Biochemist: The target is the cell division protein DedD: MSTQEKWLNQGSIKDHGHLKPNEISQDQYFMDICRVVGEKGSCNRGRSGCVIVKEGQVIATGFVDAPAGSENCDMIGHQMRTIIKDTGEATQHCMRNCCAELNAIANASRQGVSLEGATLYTKMTPCYVRHCVHLIVSSGIKRVVCEKRFHDAELSEEIFQKAGVEISYLEEGIQEY

The starting antibody Fv, numbered sequentially along each chain, is: VH: EVQLVQSGAEVKKPGESLKISCKGSGYNIRFFETHWVRQAPGQRLEWMGSILAVAGLLAYNQKFKDRFVFSLDTSVSTAYLQISSLKAEDTAVYYCARFALTEGYYWGQGTTVTVSS VL: DIQMTQSPSSVSASVGDRVTITCSASQGVTDQINWYQQKPGKAPKLLIYHASTLQSGVPSRFSGSGSGTDFTLTISSLQPEDFATYYCQYLSFSDTTFGGGTKLEIK

A model of the two together, with the target as the first chain:
Amino acid sequence: MSTQEKWLNQGSIKDHGHLKPNEISQDQYFMDICRVVGEKGSCNRGRSGCVIVKEGQVIATGFVDAPAGSENCDMIGHQMRTIIKDTGEATQHCMRNCCAELNAIANASRQGVSLEGATLYTKMTPCYVRHCVHLIVSSGIKRVVCEKRFHDAELSEEIFQKAGVEISYLEEGIQEY
Amino acid sequence: EVQLVQSGAEVKKPGESLKISCKGSGYNIRFFETHWVRQAPGQRLEWMGSILAVAGLLAYNQKFKDRFVFSLDTSVSTAYLQISSLKAEDTAVYYCARFALTEGYYWGQGTTVTVSS
Amino acid sequence: DIQMTQSPSSVSASVGDRVTITCSASQGVTDQINWYQQKPGKAPKLLIYHASTLQSGVPSRFSGSGSGTDFTLTISSLQPEDFATYYCQYLSFSDTTFGGGTKLEIK
């Protein structure tokens, strides 16, 4: 079984026999809120949201947007950069807007809300290149739930695994841009 | 203890406006969804919409997008439903409810609104 | 949009009877299905959440079951205080739908 196939089978919604029904329903509920939050995103390349939950309640949210005072992608377009990974592979990233995950963590910080032990919901595997994975780990988040696996997820998943952060995927398949 | 206390009954004429308050206690209203539900006399429960302050989200049932405005003031733990240009068919009991995923709705006592000439 | 079709719309039954009320979704839904009891002039009262979890303080004669599109509320032995209208609800933040209600009357 390939590494991608192994990860896609972890936390699959089709694997309901291994999860309590109310756990699947709770993750789907918060992912639905995550999708609605993502509609506020300011980048047509990928409108995404992030929802952070602790003890059954939403404690912070974020969506793709430029920092306060900066123009966003909807206003003036994308700022694309080529990032060369350690493997030599080239990838394309919009550098104008901040990721939903980073904005959610920053919003929690501004509100004085602790993320220790929390669950983070997001559209796809948190980005390795922009350090979303590293901030999630460092913030004390213990569980990440994604709608779909990002095609470039292996390094992020390795970091989560080493840190003891659970990651699971609600849908099969690979998230496209 | 979670409690939601709504403002008192209203008798109004068509064309007037009103604002129903819903004060929540025993929880932090910022972090919980507040939903509005109405029930016309002898009719089914009808979901009107919801608000989640921590996420900055409002959702309306399309039927209620025009004359119905939800708002929330976290500093006094109170949600509001404002209805403008009242019509006879707005006669109903209006409920607020706090939703928590593991507990469902905690309902307010309801606010009876009567619109008649 | 998801629609919840509740049946029957009314039922007459005797004390001690077993009563079953059904609620069908227009498409597959999660188990965010709640059941409420409402007596005249009162706010609804939560009985069952997450399709099958009994709310604290609710008598064990009430039970819920189902998945996918079909859900049921069962009262195993009807008591005089169970006269009410019962509603199912599919709940999400942005799109919540109540069933049409089932009025339970004593013979």

Structural biologist: Every structure and change in binding here is a computed prediction, not a measurement.

Biochemist: The first variant has heavy-chain Val54→Leu and Leu57→Phe, plus light-chain Asp31→His. In CDR-H2, Val54 touches target Val58 and Ile59, and Leu57 touches target Val36 and Val37. Asp31, in CDR-L1, hydrogen-bonds to target Ser25. Better, worse or a tie against our template, the starting design?

Structural biologist: Much worse, by prediction. Leu54 keeps its partners, but Phe57 loses Val37 and His31 only grazes Ser25. Light-chain His50 gains a hydrogen bond to target Asn22, while heavy-chain Gly56 loses one to target Lys40. Extra bulk may unsettle CDR-H2.

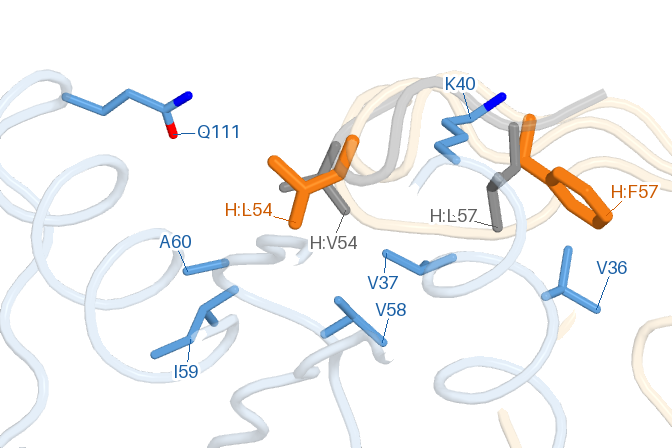
Heavy-chain Val54→Leu and Leu57→Phe near target Val36, Val37, Val58 and Ile59, with old side chains gray, new ones orange and target residues blue. The close-ups each come from a single predicted structure, whose polar contacts are dashed; the text counts only contacts that most of the models share.

Biochemist: Do heavy-chain Phe31→His and Ala55→Pro with light-chain Asp31→Leu damage the interface? Phe31, in CDR-H1, rests on target Ile59, Ala55 touches target Thr61 and bonds through its backbone to Lys40, and Asp31 bonds to Ser25.

Structural biologist: Yes, predicted binding suffers badly. No reliable pose emerges. Proline might strain CDR-H2, but that is conjecture.

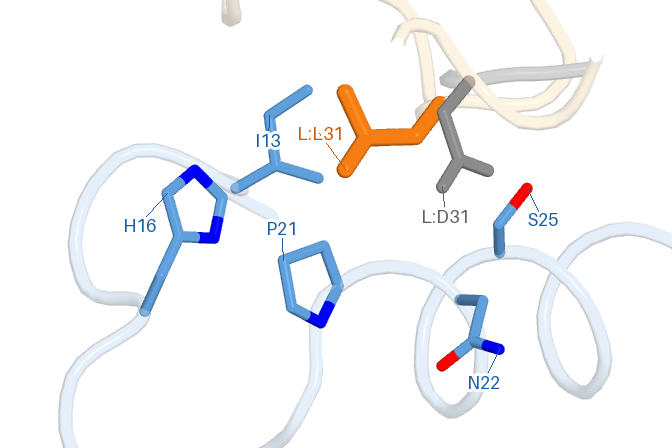
Light-chain Asp31→Leu near target Pro21, Asn22 and Ser25.

Biochemist: Take heavy-chain Glu33→Ser and Gly56→Ile with light-chain Leu91→Ala. Glu33 hydrogen-bonds to target Tyr29, Leu91 in CDR-L3 lies against that ring, and Gly56's backbone bonds to Lys40. The consequence, briefly?

Structural biologist: A steep predicted decline, with the antibody's placement uncertain. Shortening two partners of Tyr29 could leave it poorly held.

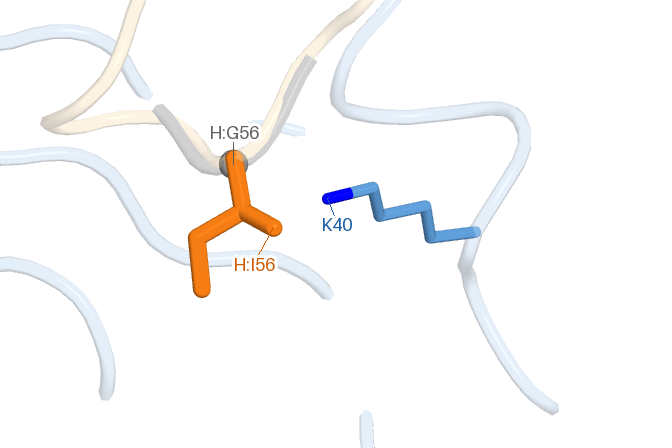
Heavy-chain Gly56→Ile beside target Lys40.

Biochemist: Would heavy-chain Gly56→Leu, Leu57→Phe and Thr102→Ile raise or lower predicted binding? Gly56 bonds to target Lys40, Leu57 covers Val36 and Val37, and Thr102 in CDR-H3 has no consistent partner.

Structural biologist: Lower it, most likely. The pose shifts: Leu56 touches Lys40 without the hydrogen bond, Phe57 again misses Val37, and Ile102 merely brushes target Gln26 and Glu55. Greasy contact may be a poor substitute for that bond.

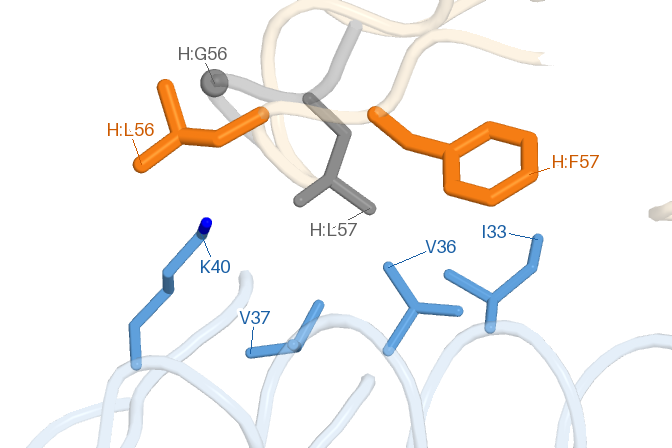
Heavy-chain Gly56→Leu and Leu57→Phe near target Val36, Val37 and Lys40.

Biochemist: Is computed affinity gained or lost with heavy-chain Phe32→Gln and Leu52→Val plus light-chain Ser92→Val? Phe32 meets target Gln57, Leu52 spans target Ile33 and Val58, and Ser92 skims Tyr29.

Structural biologist: The prediction is a loss. Gln32 keeps Gln57 and Val92 reaches target Asp32, but Val52 loses both partners, and heavy-chain Ala55's bond to Lys40 disappears. Valine seems too short for that hydrophobic patch.

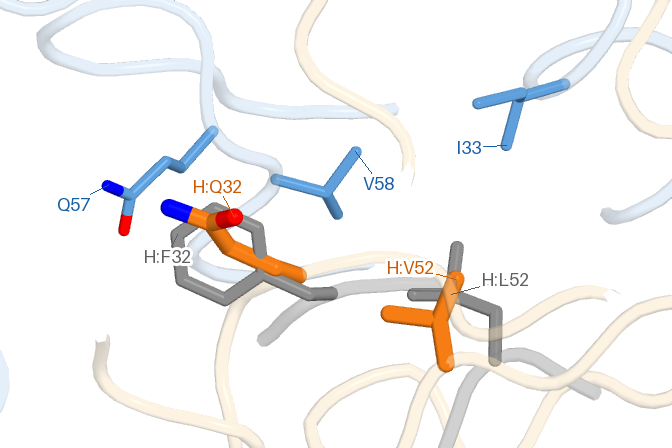
Heavy-chain Phe32→Gln and Leu52→Val near target Ile33, Gln57 and Val58.

Biochemist: Is heavy-chain Val54→Ile alone expected to make the antibody stick better? The valine sits against target Val58 and Ile59.

Structural biologist: No, predicted binding stays roughly where it was. Isoleucine touches the same strand residues, so its extra carbon apparently adds little. The template keeps valine.

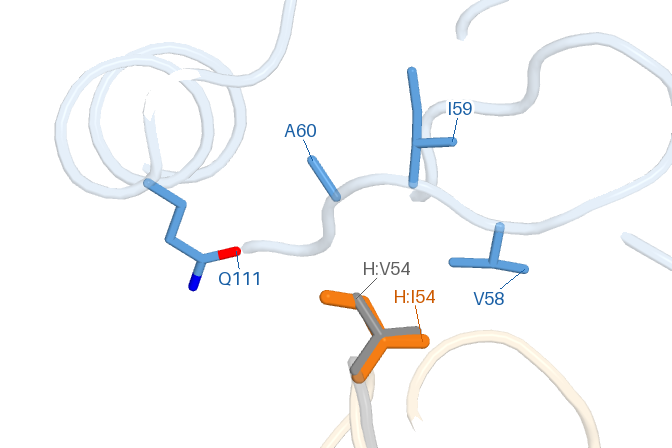
Heavy-chain Val54→Ile near target Val58 and Ile59.

Biochemist: How would you tag heavy-chain Phe32→Ile and Phe99→Glu with light-chain Asp31→Asn? The old residues contact target Gln57, Tyr29 and Ser25, respectively.

Structural biologist: Far worse in the modelling, with no trustworthy pose. Swapping a CDR-H3 ring for a charge beside Tyr29 may be costly, though the replacements cannot be separated.

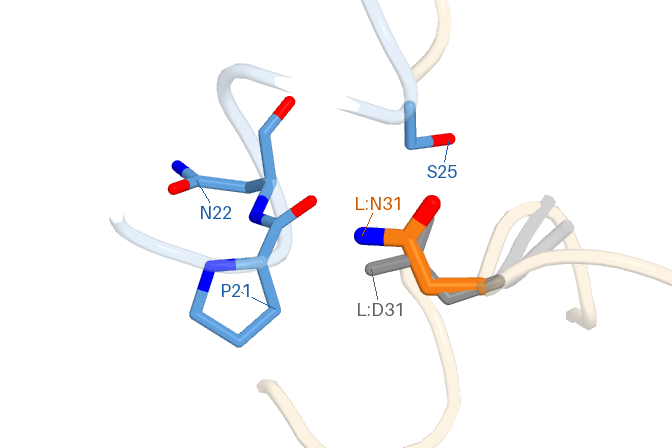
Light-chain Asp31→Asn, laid onto the template's pose, near target Pro21, Asn22 and Ser25.

Biochemist: Do heavy-chain Gly56→Gln and Phe99→Tyr with light-chain Leu91→Asp harm the interface? Gly56 bonds to target Lys40, while Phe99 and Leu91 both press against Tyr29.

Structural biologist: Yes, severely, the prediction suggests, and the pose is unresolved. Added polarity may spoil the hydrophobic surroundings of Tyr29.

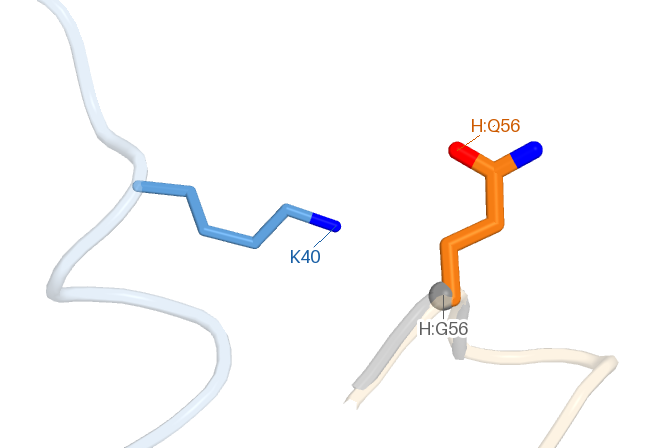
Heavy-chain Gly56→Gln, laid onto the template's pose, beside target Lys40.

Biochemist: What does light-chain Asp31→Leu do by itself? The aspartate touches and hydrogen-bonds to target Ser25.

Structural biologist: Nothing much, as modelled, so the template stands. Leucine bonds to Ser25 through its backbone and touches target Pro21. The carboxylate looks dispensable, so the earlier loss involving this replacement probably required its heavy-chain companions.

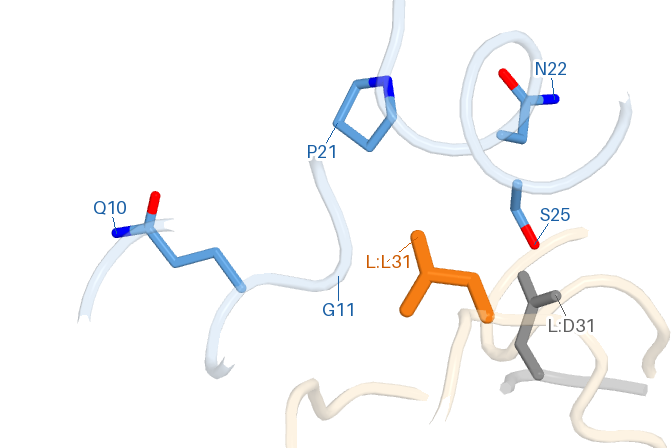
Light-chain Asp31→Leu near target Pro21, Asn22 and Ser25.

Biochemist: Would heavy-chain Phe31→Leu, Glu33→Tyr and Leu52→Phe raise or lower expected binding? Phe31 touches target Ile59, Glu33 bonds to Tyr29, and Leu52 meets Ile33 and Val58.

Structural biologist: Lower it sharply, most likely. No dependable arrangement appears. Two new rings might crowd the interface while sacrificing glutamate's hydrogen bond.

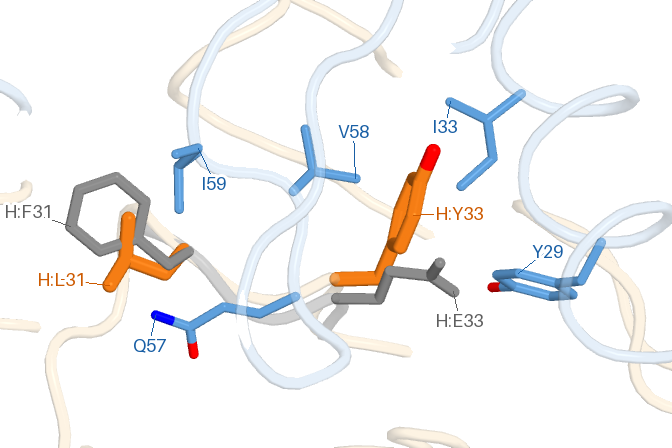
Heavy-chain Phe31→Leu and Glu33→Tyr, laid onto the template's pose, near target Tyr29, Ile33 and Ile59.

Biochemist: Does heavy-chain Phe31→Asn with light-chain Phe93→Tyr gain or lose modelled affinity? Those rings touch target Ile59 and Ile33, respectively.

Structural biologist: It gains predicted affinity and becomes the template. Asn31 hydrogen-bonds to target Gln57, while Tyr93 spreads across Tyr29, Ile33 and Val36. Amide pairing and broader helix coverage could each contribute.

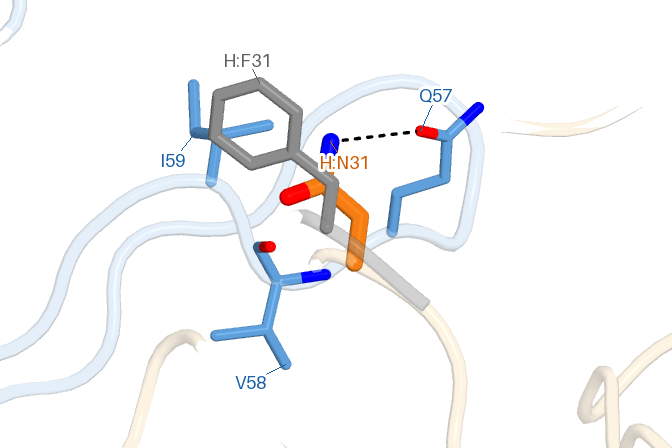
Heavy-chain Phe31→Asn near target Gln57, Val58 and Ile59.

Biochemist: Is heavy-chain Gly56→Asp predicted to tighten binding? Glycine offers only its backbone hydrogen bond to target Lys40.

Structural biologist: Yes, it is expected to, and the template adopts it. Aspartate keeps that bond and adds a salt bridge to Lys40. The likely advantage is negative charge, which the isoleucine, leucine and glutamine tried here lack.

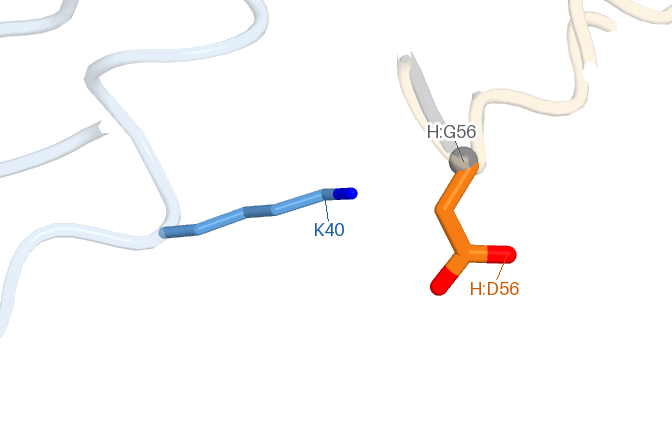
Heavy-chain Gly56→Asp beside target Lys40.

Biochemist: Better, worse or a tie for heavy-chain Glu33→His and Leu52→Tyr with light-chain Gln32→Gly? Glu33 bonds to target Tyr29, Leu52 touches Ile33, and Gln32 now only grazes Ser25 and Gln26.

Structural biologist: Predicted to be much worse, without a credible pose. As before, rings at heavy-chain 33 and 52 may not fit.

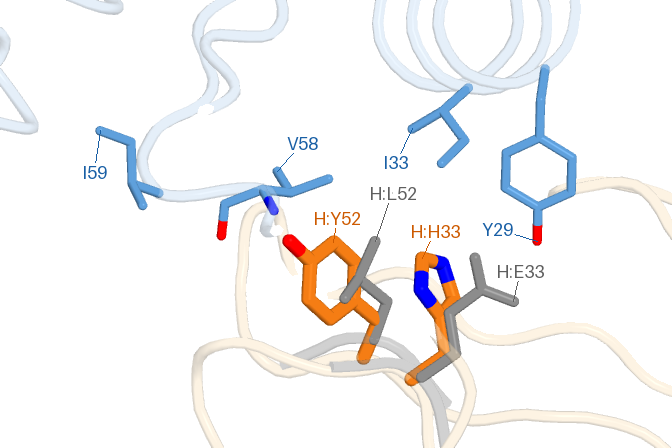
Heavy-chain Glu33→His and Leu52→Tyr, laid onto the template's pose, near target Tyr29, Ile33 and Val58.

Biochemist: Do light-chain Thr30→Asn, Thr53→Ser and Ser94→Gly damage the interface? Thr30 just brushes target Ser25, and the others have no regular partner.

Structural biologist: No, they are predicted to benefit binding, and all are kept. Asn30 settles against Ser25, while Ser53 and Gly94 still make no stable contact. That small difference does not clearly explain the gain.

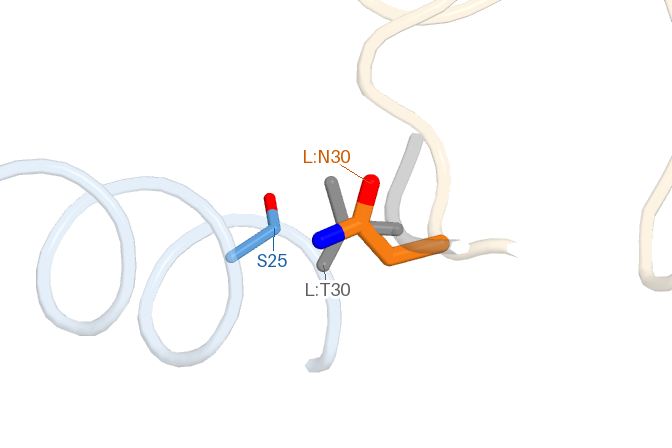
Light-chain Thr30→Asn beside target Ser25.

Biochemist: Which design is best overall?

Structural biologist: That one, predicted to bind far better than the start, with a confidently modelled interface: VH: EVQLVQSGAEVKKPGESLKISCKGSGYNIRNFETHWVRQAPGQRLEWMGSILAVADLLAYNQKFKDRFVFSLDTSVSTAYLQISSLKAEDTAVYYCARFALTEGYYWGQGTTVTVSS VL: DIQMTQSPSSVSASVGDRVTITCSASQGVNDQINWYQQKPGKAPKLLIYHASSLQSGVPSRFSGSGSGTDFTLTISSLQPEDFATYYCQYLSYGDTTFGGGTKLEIK

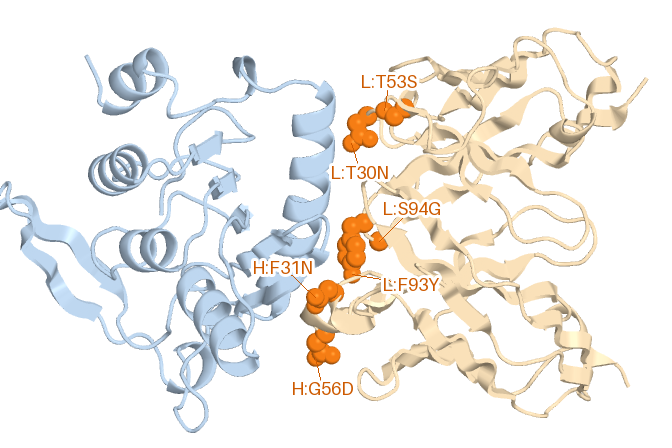
The whole final complex, target pale blue and antibody pale orange, with side chains differing from the start as orange spheres.

Biochemist: What does this target want from a binder?

Structural biologist: The predictions favor hydrophobic cover over its helix. Heavy-chain Phe99 and Leu101 and light-chain Tyr93 surround target Tyr29, with heavy-chain Glu33 supplying a hydrogen bond. Heavy-chain Leu52 and Leu57 cover target Ile33, Val36 and Val37.

Along the target strand, they favor valine or isoleucine at heavy-chain 54 and an amide at heavy-chain 31 for Gln57. Target Lys40 suits backbone bonds from heavy-chain 55 and 56, with aspartate at 56, although its salt bridge is not seen in the final model. Light-chain Asn30, Asp31 and Gln32 meet target Ser25, with leucine also tolerated at 31.

They disfavor rings at heavy-chain 33, 52 and 57, shortening heavy-chain Leu52, uncharged bulk at heavy-chain 56, and charge at heavy-chain 99 or light-chain 91. Those warnings all come from combined replacements, so each remains an inference.